Scientist: The target is outer membrane protein assembly factor BamD from Maribacter: MRQFFVLGVLLVVFQSCSEYQKVLKKDDVKAKYDMAEKLYNEEDYKRANRLFEQIAPKYVGKPQGERVMFFLADSYFERGDYNMAGYQFERFIKSYPKSDKLAEASFIGAKSYYELSPRYSLDRDRHG

The starting minibinder is: QSPEAYKEMLSMIEEVFEDITEDTIPEKIEELKKFVSDNELPEDARFFAKIALRFLEIIYEKMKNQ

Colleague: All structures and outcomes here are computed, not measured, with each effect judged by comparing predicted interfaces.

Scientist: The first mutant combines L10A and F17K in binder helix 1 with F48P in helix 3. Leu10 touches target Phe107, Phe17 meets target Ser106 and Phe107, and Phe48 meets target Tyr114. What happens?

Colleague: The modelled interface deteriorates sharply, and the binder has no reliable placement. Lost hydrophobic surface or a helix-breaking proline could be responsible.

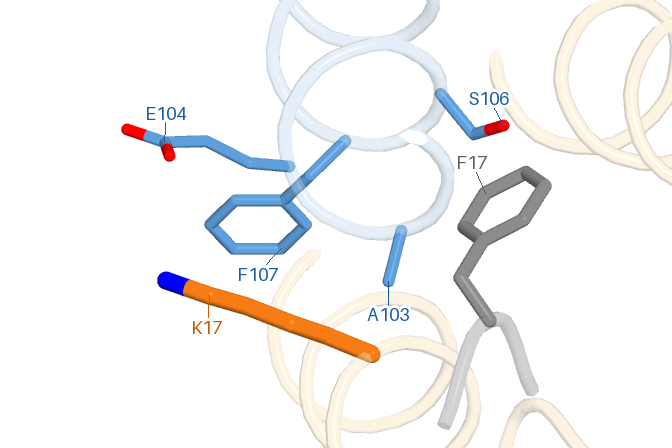
F17K beside target Ala103, Glu104, Ser106 and Phe107, with the old side chain gray, the new orange and the target blue. The close-ups each come from a single predicted structure, whose polar contacts are dashed; the text counts only contacts that most of the models share.

Scientist: What about F17K with Q66W, at the binder's tip, where glutamine grazes target Lys98?

Colleague: That scores far below the start, with no dependable docking. Both mutants share F17K, which casts suspicion on putting a charge beside target Phe107, though neither isolates it.

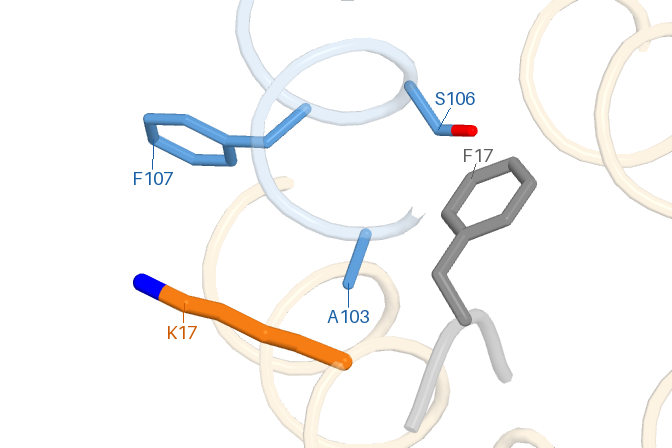
F17K with target Ala103, Ser106 and Phe107.

Scientist: Met9 in helix 1 rests against target Tyr114. How does M9G fare?

Colleague: It is predicted to be harmless, though it isn't kept. Glycine makes no lasting contact, so the methionine's packing appears dispensable.

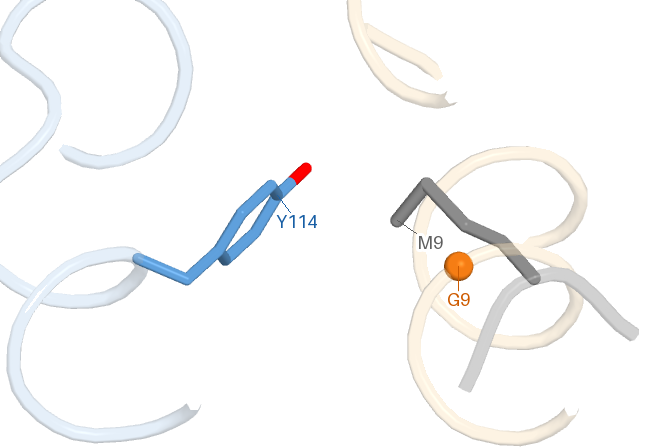
M9G with target Tyr114.

Scientist: And L10D, replacing the leucine against target Phe107?

Colleague: Predicted affinity is essentially unchanged, and the start remains the working design. Aspartate still touches Phe107, perhaps at an edge where its charge can stay in water.

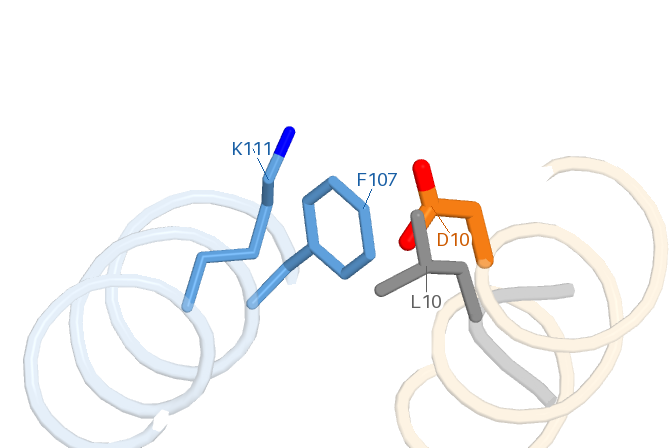
L10D with target Phe107 and Lys111.

Scientist: Next, M9Q comes with F55H. In helix 3, Phe55 nestles among target Phe89, Glu90, Ile93, Ser106, Gly109, Ala110 and Tyr113.

Colleague: The calculation strongly disfavors the pair and finds no convincing complex. Since position 9 tolerates glycine, F55H is the likelier cause: a smaller, polar ring probably suits this largely nonpolar pocket poorly.

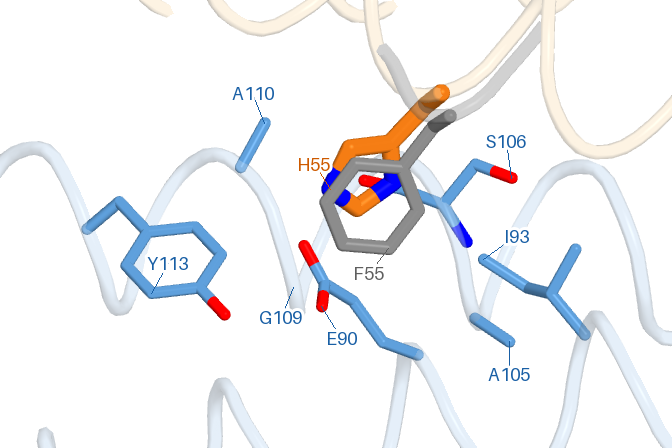
F55H among target residues including Ile93, Ala110 and Tyr113.

Scientist: What does I51H do? That helix 3 isoleucine contacts target Ala110 and Tyr113.

Colleague: The modelled interface improves, and this becomes the working design. Histidine keeps both partners, while binder Asp44 gains contact with target Tyr114. A flat, polar ring may suit the nearby tyrosines, though the contacts don't settle the reason.

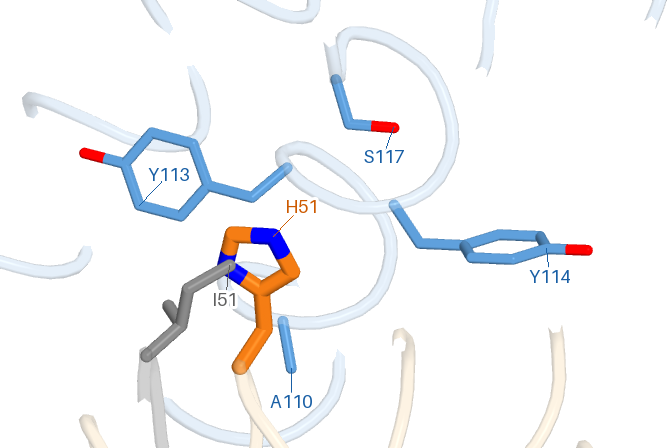
I51H with target Ala110, Tyr113, Tyr114 and Ser117.

Scientist: Suppose H51I reverses that, alongside F55R in the pocket and K62N further along helix 3, where lysine touches target Lys94 and Pro97.

Colleague: Predicted affinity decreases greatly. The binder shifts, Arg55 forms a salt bridge with target Glu90, and binder Arg54 loses its own. Binder Ile13 and Asp44 also lose their packing. Arginine seems a poor substitute for the pocket's ring, but the other changes may contribute.

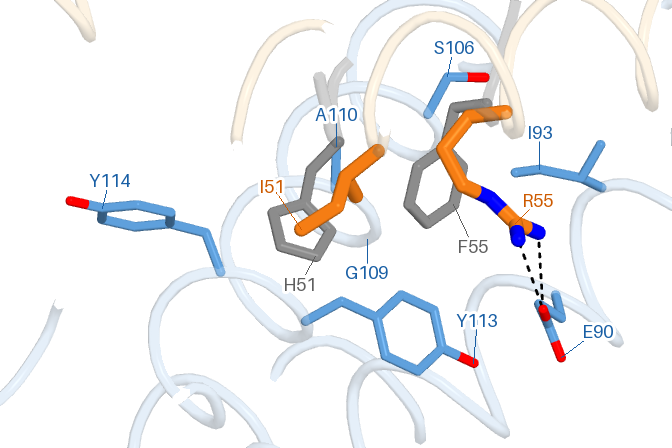
F55R and H51I with target residues including Glu90, Ala110, Tyr113 and Tyr114.

Scientist: In the working design, Phe48 spans target Phe107, Ala110, Lys111 and Tyr114. What about F48L?

Colleague: It is predicted to be harmful. Leucine reaches Ala110 and Tyr114 but misses Phe107 and Lys111, suggesting that the ring's breadth matters as well as its hydrophobicity.

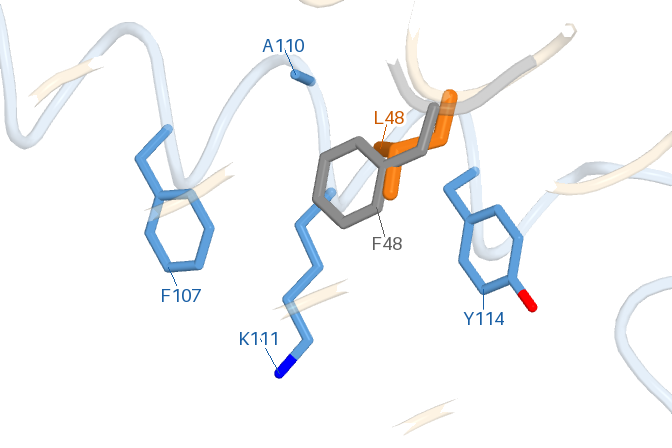
F48L with target Phe107, Ala110, Lys111 and Tyr114.

Scientist: Now take D44S and H51N, both in helix 3. Asp44 lies against target Tyr114, and His51 against target Ala110 and Tyr113.

Colleague: This scores far below the working design. Asn51 keeps those neighbours, but Ser44 only brushes Tyr114, and binder Phe47 loses it. Looser packing around that tyrosine may explain the drop.

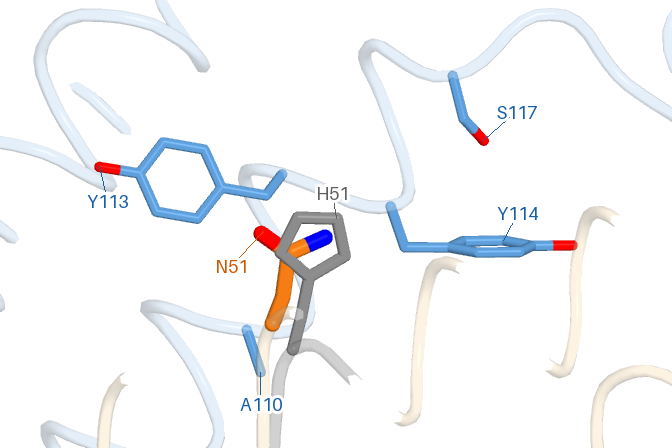
H51N with target Ala110, Tyr113, Tyr114 and Ser117.

Scientist: And F48K with F55N, replacing the rings that flank target Ala110?

Colleague: The modelled interface deteriorates severely, leaving no trustworthy arrangement. Charged and polar side chains presumably cannot replace that broad nonpolar packing.

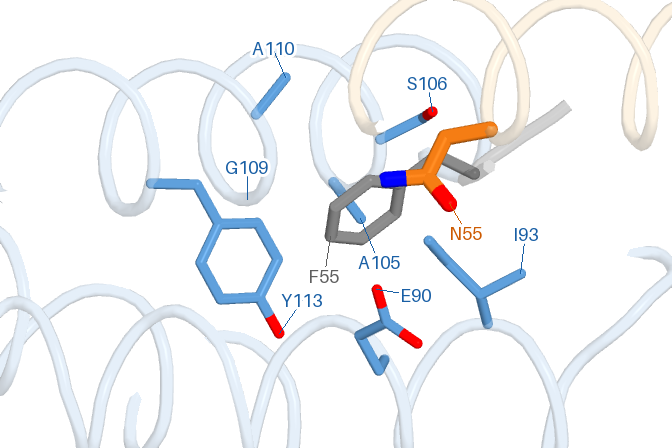
F55N among target residues including Ile93, Ala110 and Tyr113.

Scientist: How about F17W with R54N? Phe17 covers target Ala103, Ser106 and Phe107. Arg54, in helix 3, pairs with target Glu90 but sits near the like-charged target Lys94.

Colleague: Predicted affinity decreases steeply. Trp17 keeps its neighbours and adds hydrogen bonds to Ser106 and the Ala103 backbone, while Asn54 hydrogen-bonds to Glu90 and binder Leu10 leaves target Lys111. The lost salt bridge or tryptophan's bulk may outweigh the new bonds.

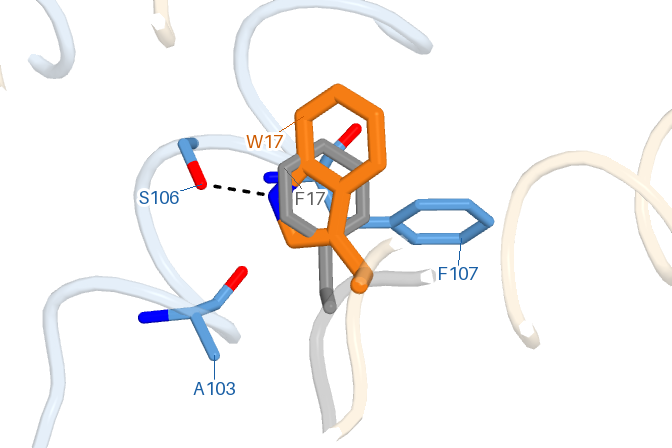
F17W with target Ala103, Ser106 and Phe107.

Scientist: D19G and I20L lie in the loop after helix 1. Asp19 has no regular partner, and Ile20 touches target Ala103.

Colleague: The pair is favored by the calculation and joins the working design. Leu20 still touches Ala103 and Gly19 stays free, so the contacts don't explain the gain. Glycine might ease the turn.

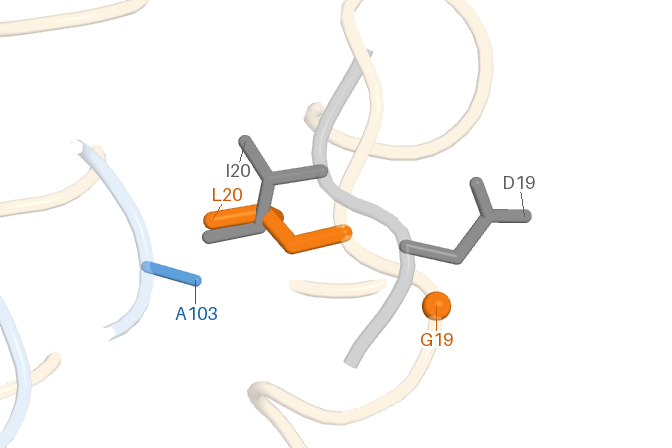
I20L and D19G with target Ala103.

Scientist: Next come M9A and, in helix 3, E43Q and I59K. Met9 meets target Tyr114, Glu43 skims target Arg119, and Ile59 sits against target Ile93 and Leu102.

Colleague: Together they are predicted to be very harmful, and no clear binding mode emerges. I suspect the lysine, since burying a charge against aliphatic side chains is costly.

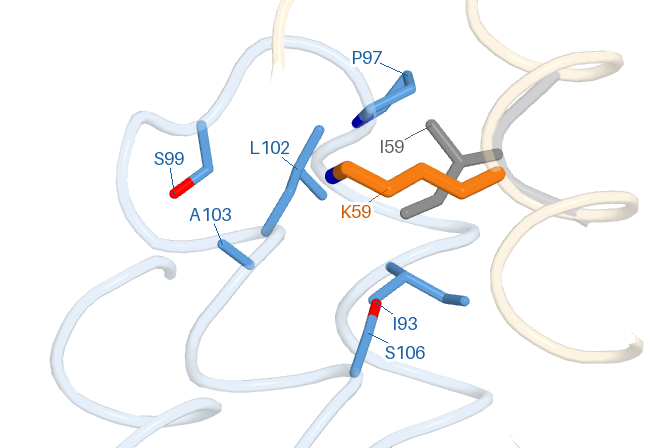
I59K laid onto the earlier design's pose, near target Ile93, Pro97 and Leu102.

Scientist: What of E14A in helix 1, with F47L and K62A in helix 3? Glu14 contacts target Phe107, Phe47 target Tyr114 and Ser117, and Lys62 target Lys94.

Colleague: Predicted affinity increases, and all three are carried forward. Each keeps its partners, and Ala62 adds target Pro97. Binder Leu10 moves from target Lys111 to Phe107, and binder Leu20 from target Ala103 to Leu102. His51 gains target Tyr114, while Tyr6 loses a hydrogen bond to target Glu115. Alanine's helix preference or reduced repulsion from Lys94 might help, but no change can take sole credit.

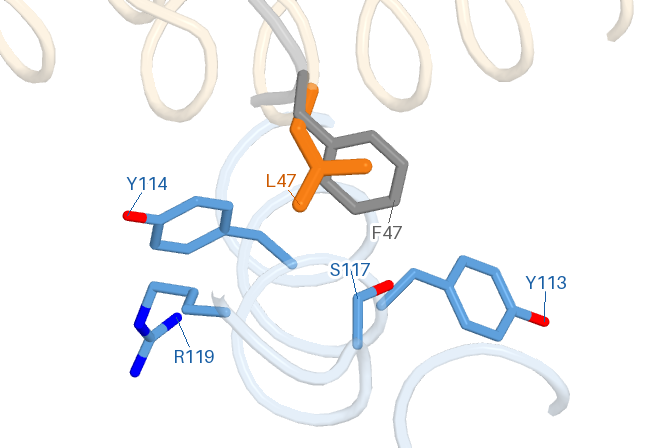
F47L with target Tyr113, Tyr114, Ser117 and Arg119.

Scientist: Then I13M with D44E? Ile13, in helix 1, leans on target Phe107, and Asp44 now meets target Tyr114 and Arg119.

Colleague: That scores below the working design. Met13 retains Phe107, and Glu44 keeps Tyr114 but loses Arg119. Longer, more flexible side chains may fit less neatly.

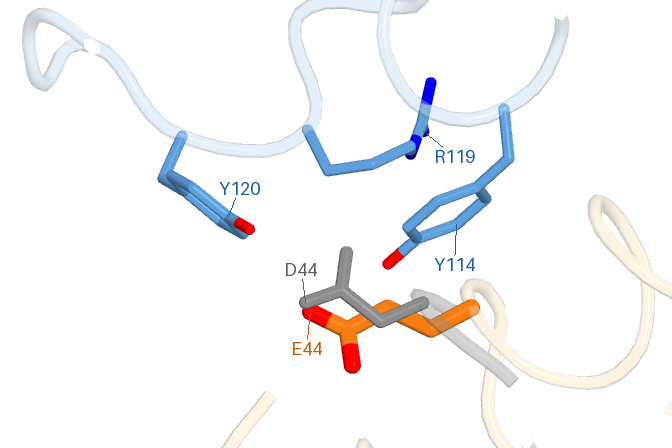
D44E with target Tyr114, Arg119 and Tyr120.

Scientist: Consider F17V, A52M and I59K. Phe17 covers target Ala103, Ser106 and Phe107, Ala52 in helix 3 just reaches target Ala110, and Ile59 meets target Ile93 and Leu102.

Colleague: The modelled interface deteriorates greatly. Met52 settles against target Ser106 and Ala110, and Lys59 hydrogen-bonds to the backbone of target Pro97. However, Val17 hardly reaches Phe107, binder Ala14 loses it, and binder Met63 and Gln66 leave Pro97. The added contacts apparently cannot repay the lost packing.

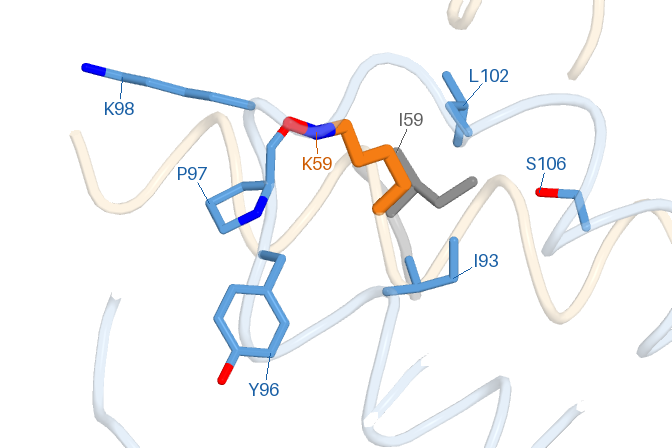
I59K with target residues including Ile93, Pro97 and Leu102.

Scientist: What does L20R do, where the loop leucine touches target Leu102?

Colleague: It is heavily disfavored by the calculation. Arginine finds no stable partner, while Ala62 loses target Lys94 and Met63 loses target Pro97. A hydrophobic residue here probably helps seat this end of the binder.

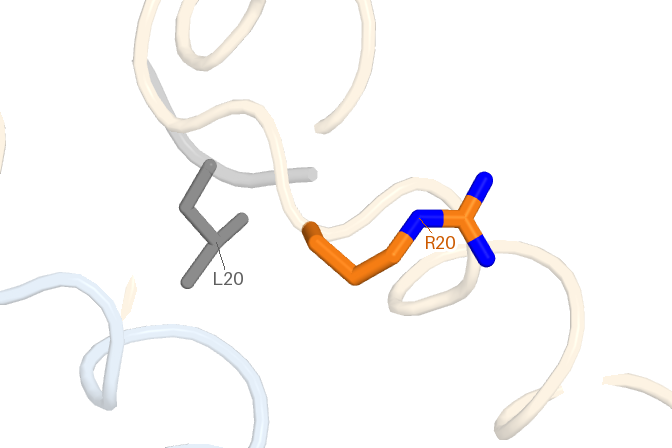
L20R, with the old binder laid onto the new pose and no target residue close enough to draw.

Scientist: And F17K with I59V, replacing the ring beside target Phe107 and the isoleucine against target Ile93 and Leu102?

Colleague: Predicted affinity decreases. Lys17 retains only target Ala103, Val59 only Ile93, and nearby contacts rearrange. Reduced hydrophobic coverage is the likely cost, although this F17K mutant still docks.

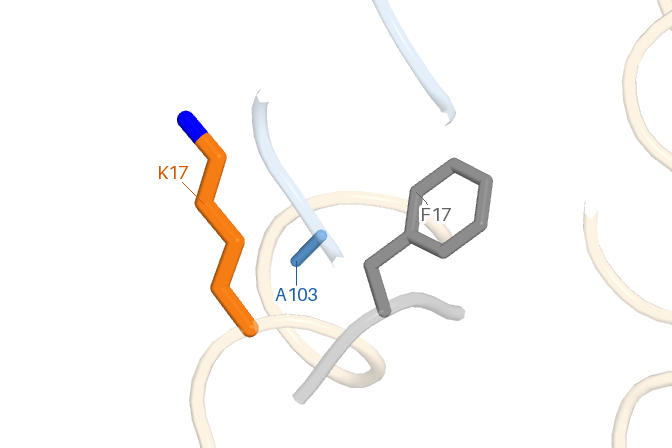
F17K near target Ala103, with the old binder laid onto the new pose.

Scientist: Which design comes out best overall?

Colleague: The one carrying E14A, D19G, I20L, F47L, I51H and K62A. It scores far above the start and has a confidently predicted interface: QSPEAYKEMLSMIAEVFEGLTEDTIPEKIEELKKFVSDNELPEDARLFAKHALRFLEIIYEAMKNQ

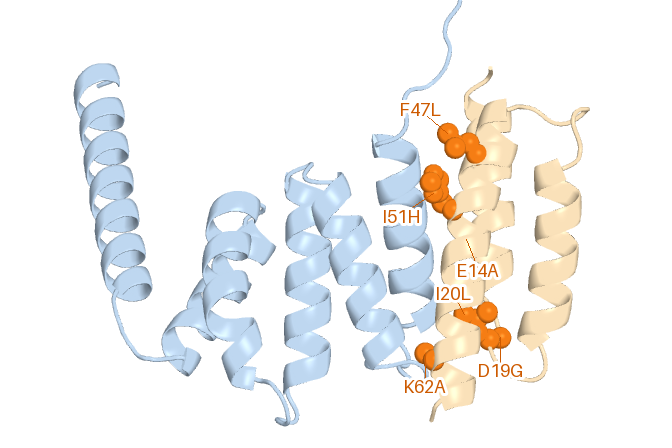
The final complex, with the target pale blue, the binder pale orange and side chains that differ from the start as orange spheres.

Scientist: So what does this target want from a binder?

Colleague: The predictions favor a core of phenylalanines: Phe55 in the pocket lined by target Ile93, Ala110 and Tyr113, Phe48 between target Phe107 and Tyr114, and Phe17 against target Ser106 and Phe107. They also favor aliphatic side chains, Leu20 and Ile59, around target Leu102.

Around that core, they prefer histidine to isoleucine at position 51, where it ends up hydrogen-bonded to target Ser117. They also seem to favor Arg54 paired with target Glu90, and Asp44 beside target Tyr114 and Arg119. Binder positions 9 and 10 look tolerant, and alanine is accommodated at 14 and 62.

They argue against shrinking the core rings or putting charged or polar side chains at the core's aromatic and aliphatic positions, and new hydrogen bonds need not compensate for lost packing. The preferences at 20, 48 and 51 rest on single changes, while those at 17, 44, 54, 55 and 59 are inferred from combinations.